Engineer: The target is isoleucyl-tRNA synthetase from Gammaproteobacteria, possibly just one domain, and the site is mostly helical.

Target sequence: MNDDFWDELLKVRGEVNKVIEQARADKKVGGSLEAAVTLYADADLAAKLNALGDELRFVLLTSGANVADYASASADAQQSELLKGLKVALE

Starting antibody Fv: VH: QVQLVESGGGSVQPGRSLRLSCEASGFPVNSGAMHWVRQPPGKGLEWVSSILSSISYRAYADSVKGRFTISRDNARNSLYLQMNSLRLEDTAFYYCAKLADYKGGEFLGFYYWGQGTLVTVSS VL: QSVLTQPPSASGTPGQRVTISCSGSSSNIGFGDVYWYQQLPGTAPKLLIYRSDKRTSGVPDRFSGSRSGTSASLAISGLRSEDEADYYCAAWDVNEVFLMVFGTGTKVTVL

This is the structural model for those sequences.
């Protein structure tokens, strides 16, 4: 595990936080640990996220975190502006 | 029953080293993240270091980076904190701590704590 | 390392309600949830409240927590002499994995 990998994970956390902050503004959730997310990630990013296993949700500070293929993203998934191979949806 | 027991504290002069141990019971030390938290006598709590279980990642407070190393020995079911180049401001009770992990994704804060071991750095 | 700001002390007589404030920032309380710890003299901290308003097992319902914006509050109703302790809020920090930021601590005295 290197610093570039970890820096990318912190970017993912930032993008997840943007989605959660919008949901908090809309009064749908009270905090990040009340939200579960699905990360639709390209193959390279998905492999990195899956290496964390059950600890992924702790890194993201969410109640749950699922990783799915980028191409399978639902219509309500939000495209990350920072990470082109990532879309985020609230569960 | 989950139990954490720290040892290895003592009095040392600045610049010296100590190694703290935390023996875990009731769960494998590699089954979740493990943490060190310290408390200077009569003062507040300060996070020191954490180690993940899934990947080889270790995090440190800025005040201890480069001087302290967290590690784990699965055979002894133990967590360690190697403290080098000790300073006066490192004087504190040192606790090891663990989250109460909850199947289905609910995290508690630091739920399990040891009794603490006192490190005194004085000239 | 950032700290959360708490009043240094609070007091009440038995049966009264005592409230402890906790002030943080968007990177900690505003990002996530708040935890509250009770520390009796000479002992390790004990987790009372997690996820801002939920009590751990065995904690009486006279302890309650809340969070709003970048601030949090712990209330102790029906104050008892056994509640005399130090109380710390805490929150995870968004800028570092595993960084729990603790409050400065509040000593509660039962008069």
């Amino acid at each position: 595990m290197n610093d570039d990998f970890w820096d990318e994970l912190l970017k993912v956390r930032g993008e997840v936080n943007k989605v959660i902050e919008q949901a908090r503004a809309d009064k749908k959730v009270g905090g990040s640990l009340e939200a579960a997310v699905t990360l639709y990630a390209d193959a390279d990013l998905a492999a990195k996220l899956n290496a964390l296993g059950d600890e992924l949700r702790f890194v993201l500070l969410t109640s749950g975190a699922n990783v799915a293929d980028y191409a399978s993203a639902s219509a309500d998934a939000q495209q990350s502006e920072l990470l082109k191979g990532l879309k985020v949806a609230l569960e | 029953q989950v139990q954490l027991v720290e040892s290895g504290g003592g009095s040392v002069q600045p610049g010296r080293s100590l190694r703290l141990s935390c023996e875990a019971s009731g769960f494998p030390v590699n089954s979740g993240a493990m943490h060190w938290v310290r408390q200077p006598p009569g003062k507040g709590l300060e996070w020191v270091s954490s180690i993940l279980s899934s990947i080889s990642y270790r995090a440190y407070a800025d005040s201890v980076k480069g001087r302290f190393t967290i590690s784990r020995d699965n055979a002894r079911n133990s967590l360690y904190l190697q403290m080098n180049s000790l300073r006066l401001e490192d004087t504190a009770f040192y606790y090891c701590a663990k989250l109460a992990d909850y199947k289905g994704g609910e995290f508690l804060g630091f739920y399990y704590w040891g009794q603490g071991t006192l490190v005194t750095v004085s000239s | 390392q950032s700290v959360l700001t708490q009043p240094p002390s609070a007091s009440g007589t038995p049966g009264q309600r005592v409230t402890i404030s906790c002030s943080g920032s968007s990177s900690n309380i505003g990002f996530g949830d708040v935890y509250w710890y009770q520390q009796l003299p000479g002992t390790a901290p004990k987790l009372l409240i997690y996820r801002s308003d939920k009590r751990t097992s065995g904690v009486p319902d006279r302890f309650s927590g809340s969070r709003s914006g970048t601030s949090a509050s712990l209330a102790i109703s029906g104050l008892r002499s056994e509640d005399e302790a130090d109380y710390y809020c805490a929150a995870w920090d968004v800028n570092e994995v595993f960084l729990m930021v603790f409050g400065t601590g509040t000593k509660v005295t039962v008069l």

Analyst: Every structure and outcome here is computed, with no measured affinity behind it. Numbering is sequential along each chain. Binder residues carry HC or LC, for heavy or light chain; unprefixed residues are the target's. The parent is the best design so far.

Engineer: Do HC Arg58→Ala and LC Gly32→Tyr bring stronger binding than the start?

Analyst: Yes, predicted binding strengthens, and this becomes the parent. In CDR-L1, the glycine only grazes the target, whereas tyrosine hydrogen-bonds to Asn17 and lies against Leu61. HC position 58 has no steady contact either way, so tyrosine is the likelier contributor, though it isn't isolated.

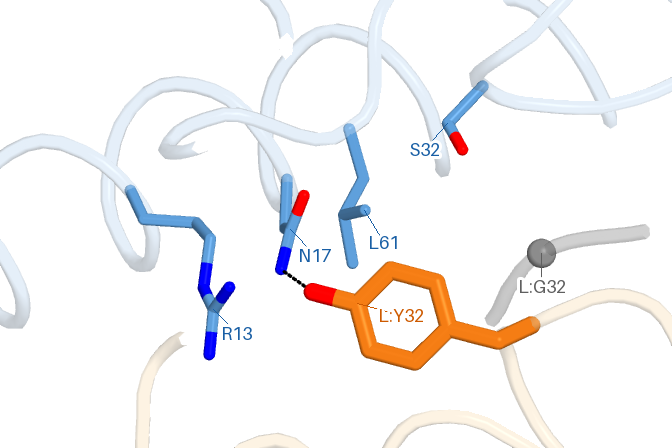
LC Gly32→Tyr near Asn17 and Leu61, with the old side chain gray, the new orange and target residues blue. Here and below, any dashes link polar atoms that lie close in one sampled model; some don't hold up in repeat predictions, and the text doesn't count them.

Engineer: Do HC Leu52→Val, HC Gly105→Leu and LC Tyr35→Val improve complementarity?

Analyst: No, modelled binding worsens. HC Leu52, in CDR-H2, rests on Trp6 and Glu55, and the shorter valine seemingly lacks the reach. The other two positions have little contact to lose.

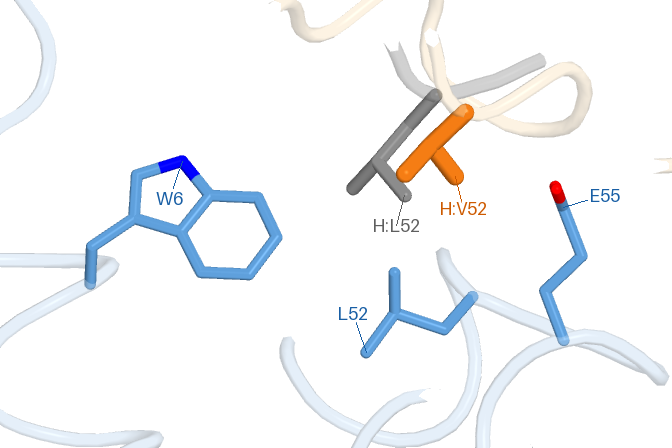
HC Leu52→Val near Trp6 and Glu55.

Engineer: How's binding affected by HC Ile55→Phe and LC Val94→Asp?

Analyst: Hardly at all in the prediction, so the parent stays. The CDR-H2 isoleucine meets target Phe5, Ala51 and Leu52; phenylalanine keeps only Ala51, without evident cost. LC position 94 remains peripheral.

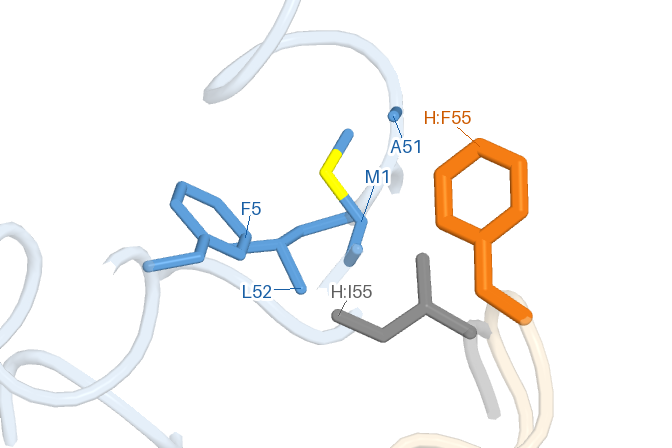
HC Ile55→Phe near target Phe5, Ala51 and Leu52.

Engineer: Help me understand how HC Ser54→Thr and HC Tyr57→His affect recognition.

Analyst: Predicted recognition is essentially the same, and neither is kept. Threonine retains a hydroxyl and both hydrogen bonds to Glu55. Histidine, aromatic like tyrosine, still sits against Trp6 and adds a hydrogen bond to it.

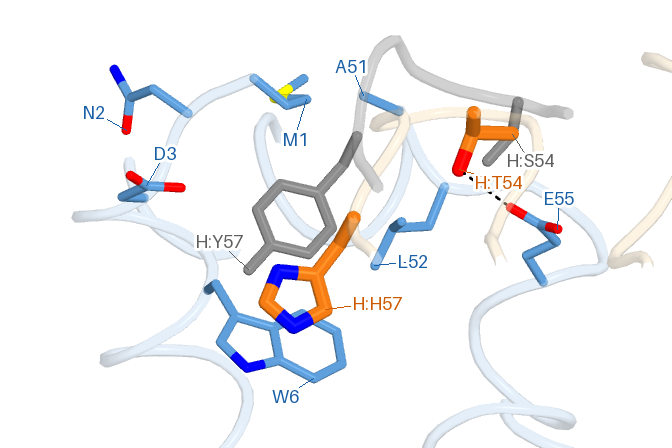
HC Ser54→Thr and HC Tyr57→His near Trp6 and Glu55.

Engineer: Does binding rise after HC Ser54→Pro and HC Tyr102→Lys?

Analyst: No, it's predicted to fall. Proline has neither a backbone NH nor a hydroxyl, and the hydrogen bonds to Glu55 vanish both here and at HC Ser53. HC position 102 also loses its backbone bond to Arg57, so either mutation may contribute.

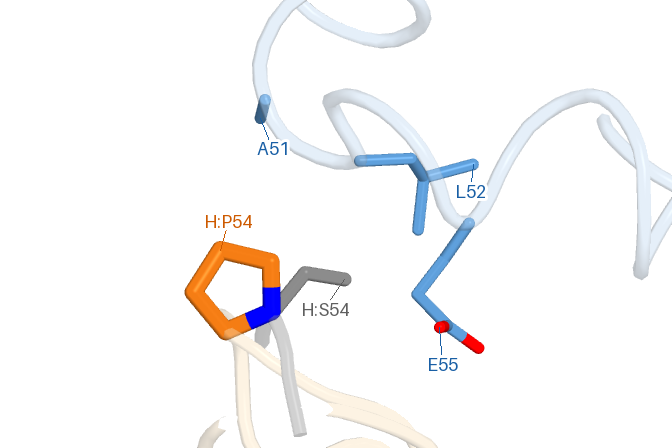
HC Ser54→Pro near target Leu52 and Glu55.

Engineer: Do HC Gly105→Leu and HC Phe107→Leu give stronger binding than the parent's?

Analyst: No, computed binding roughly matches the parent, which stays. In CDR-H3, HC position 105 remains marginal, while leucine gives up the phenylalanine's contacts with Leu33, Phe58 and Leu61. The contacts don't explain why that is tolerated.

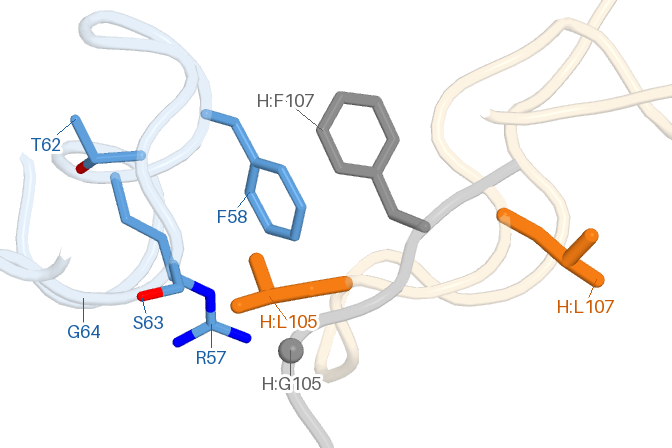
HC Gly105→Leu and HC Phe107→Leu near Arg57 and Phe58, with the old binder laid onto the new pose.

Engineer: Do HC Phe107→Tyr, LC Val94→Thr and LC Glu96→Lys improve the fit?

Analyst: Yes, predicted binding improves, and all three carry forward. The contacts offer no clear reason: tyrosine loses the phenylalanine's packing, threonine stays peripheral, and lysine keeps a backbone bond to Arg13 but drops glutamate's bond to Trp6. Elsewhere, the HC Ala58 backbone gains one to Trp6. Lysine's positive charge might suit this acidic target.

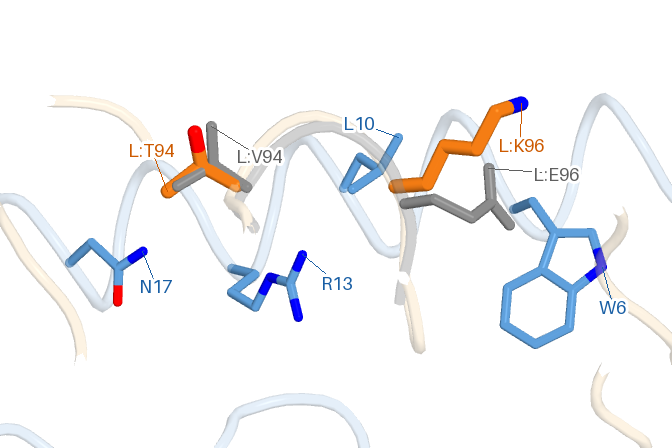
LC Glu96→Lys and LC Val94→Thr near Trp6, Leu10 and Arg13.

Engineer: How's binding affected by HC Gly32→Pro and HC Ile55→Phe?

Analyst: Negatively, in the prediction. The CDR-H1 proline reaches Phe58, but phenylalanine loses isoleucine's hold on target Phe5 and Leu52. Phenylalanine is tolerated in the earlier design, so proline or the changed context may matter.

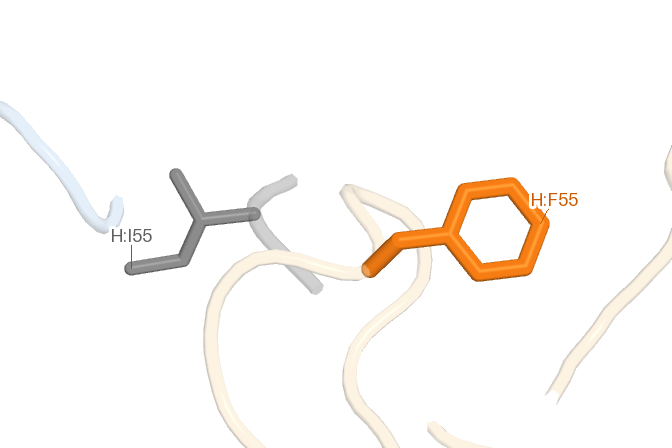
HC Ile55→Phe, with the old binder laid onto the new pose and no target residue close enough to draw.

Engineer: What do LC Tyr32→Val, LC Arg51→Gly and LC Thr94→Glu do to recognition?

Analyst: Modelled recognition suffers. Valine keeps Leu61 but cannot replace tyrosine's bond to Asn17, and glycine loses arginine's contact with Leu33. Glutamate gains a backbone bond to Arg13. The pose also shifts, making the cause hard to assign.

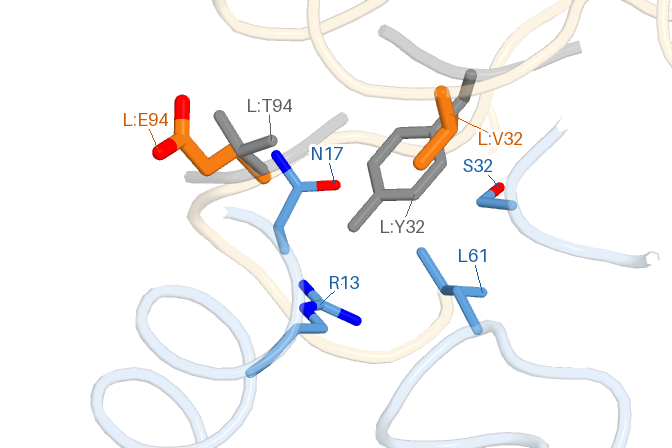
LC Tyr32→Val and LC Thr94→Glu near Arg13, Asn17 and Leu61.

Engineer: Determine whether binding rises after HC Ser54→Ala, HC Tyr57→Leu and HC Gly105→Pro.

Analyst: No, it's predicted to stay flat, so the parent stands. Alanine loses the side-chain bond to Glu55 but keeps the backbone one, which suggests, alongside threonine and proline there, that the NH matters more than the hydroxyl. Leucine still covers Phe5 and Trp6, and HC Pro105 meets Ser63.

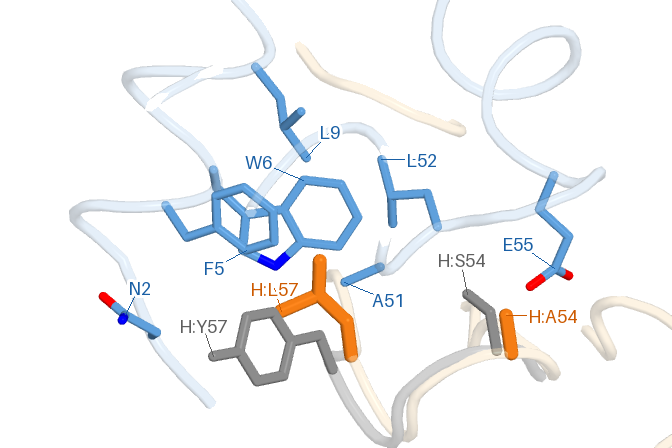
HC Tyr57→Leu and HC Ser54→Ala near Phe5, Trp6 and Glu55.

Engineer: Do HC Ala33→Gly, HC Ile55→Leu and HC Ala58→Leu strengthen binding?

Analyst: No, computed binding weakens. HC positions 33 and 58 lose their backbone bonds to Glu55 and Trp6, respectively, and HC Leu55 trades target Phe5 and Leu52 for Ala51. Glycine's flexibility or leucine's different shape could be responsible.

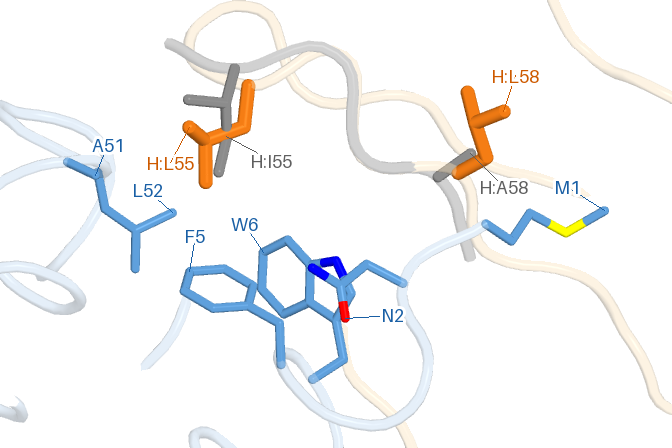
HC Ile55→Leu and HC Ala58→Leu near Phe5, Trp6 and Ala51.

Engineer: Do LC Val97→Leu and LC Phe98→Leu improve complementarity?

Analyst: Yes, predicted binding improves, making this the parent. In CDR-L3, LC Leu97 keeps valine's contacts with Trp6, Leu10 and Val59 and extends to Leu9 and Arg13. LC Leu98 keeps Trp6 and adds Phe58. Together they probably fill this largely hydrophobic surface better.

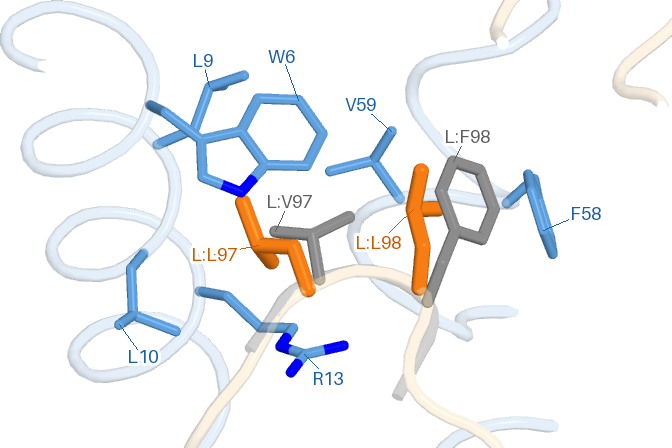
LC Val97→Leu and LC Phe98→Leu near Trp6, Leu9, Phe58 and Val59.

Engineer: How's binding affected by LC Phe31→Leu and LC Arg51→Ile?

Analyst: Negatively, by prediction. Leucine keeps the backbone bond to Arg24 but exchanges the ring's contacts with Asn17 and Ile20 for Glu21, a less natural partner for a nonpolar group. Isoleucine still meets Leu33, though removing arginine's charge could also count.

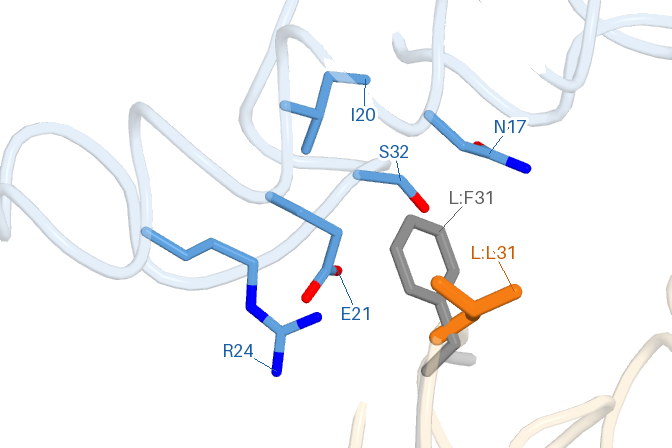
LC Phe31→Leu near Asn17, Ile20, Glu21 and Arg24.

Engineer: I wonder how HC Leu99→Pro, LC Tyr32→Asn and LC Lys96→Arg affect recognition.

Analyst: Recognition is expected to suffer. Proline loses leucine's contact with Phe58, and the small asparagine loses the Asn17 bond and only brushes Ser32 and Leu61. Arginine's backbone bond to Arg13 apparently cannot compensate.

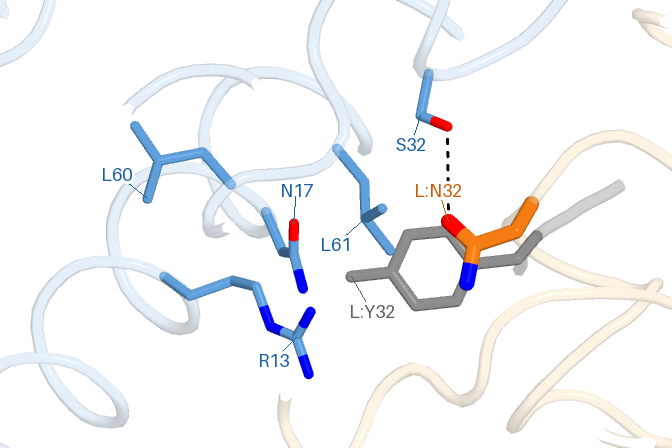
LC Tyr32→Asn near Asn17, Ser32 and Leu61.

Engineer: Does binding rise after HC Ile55→Pro, LC Tyr32→Asn and LC Leu97→Ile?

Analyst: No, modelled binding falls. Proline keeps Ala51 but loses target Phe5 and Leu52. Asparagine hydrogen-bonds to Ser32 while giving up Asn17 and Leu61, and isoleucine no longer reaches Arg13. The losses plausibly add up.

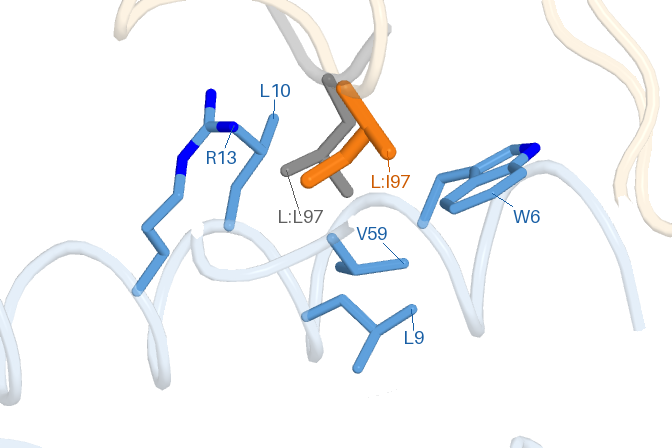
LC Leu97→Ile near Trp6, Leu9, Leu10 and Arg13.

Engineer: Do HC Tyr57→Phe, HC Leu99→Gly and LC Tyr32→Phe bring stronger binding?

Analyst: No, predicted binding weakens. Without their hydroxyls, HC Phe57 keeps Trp6 but loses Asn2, and LC Phe32 keeps Leu61 but loses Ser32 and the Asn17 bond. Glycine has no side chain to offer Phe58. Any of these could contribute.

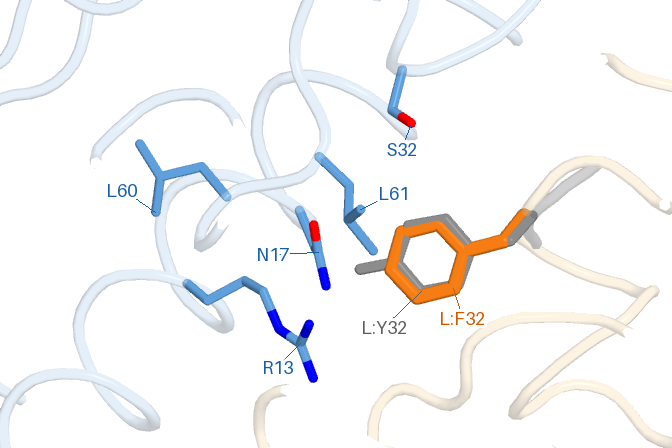
LC Tyr32→Phe near Asn17, Ser32 and Leu61.

Engineer: Which design is best overall?

Analyst: The one combining HC Arg58→Ala and HC Phe107→Tyr with LC Gly32→Tyr, LC Val94→Thr, LC Glu96→Lys, LC Val97→Leu and LC Phe98→Leu. Its predicted binding is far better than the start's, and its interface is confidently modelled.

Final sequence: VH: QVQLVESGGGSVQPGRSLRLSCEASGFPVNSGAMHWVRQPPGKGLEWVSSILSSISYAAYADSVKGRFTISRDNARNSLYLQMNSLRLEDTAFYYCAKLADYKGGEYLGFYYWGQGTLVTVSS VL: QSVLTQPPSASGTPGQRVTISCSGSSSNIGFYDVYWYQQLPGTAPKLLIYRSDKRTSGVPDRFSGSRSGTSASLAISGLRSEDEADYYCAAWDTNKLLLMVFGTGTKVTVL

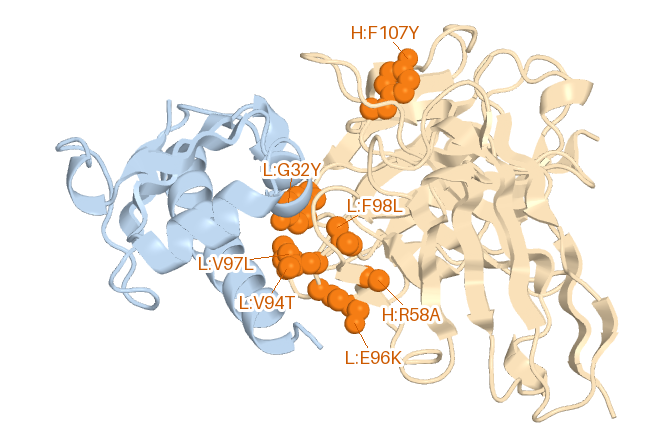
The final complex, target pale blue and binder pale orange, with side chains that differ from the start as orange spheres.

Engineer: What does this target want from a binder?

Analyst: The predictions favor hydrophobic cover for Trp6, Phe58 and Val59, from leucines at HC 52, HC 99, LC 97 and LC 98, with HC Ile55 beside Phe5. They favor aromatics in CDR-L1: LC Phe31 against Ile20, and LC Tyr32 bridging Asn17 and Leu61. Glu55 takes hydrogen bonds from HC Ala33, HC Ser53 and a small residue with a free backbone NH at HC 54. HC positions 57 and 107 look more permissive.

The predictions disfavor proline at HC 54 or HC 55, shrinking HC Leu52 or HC Leu99, and replacing either CDR-L1 aromatic. Since every design changes several residues, each single-position preference remains an inference.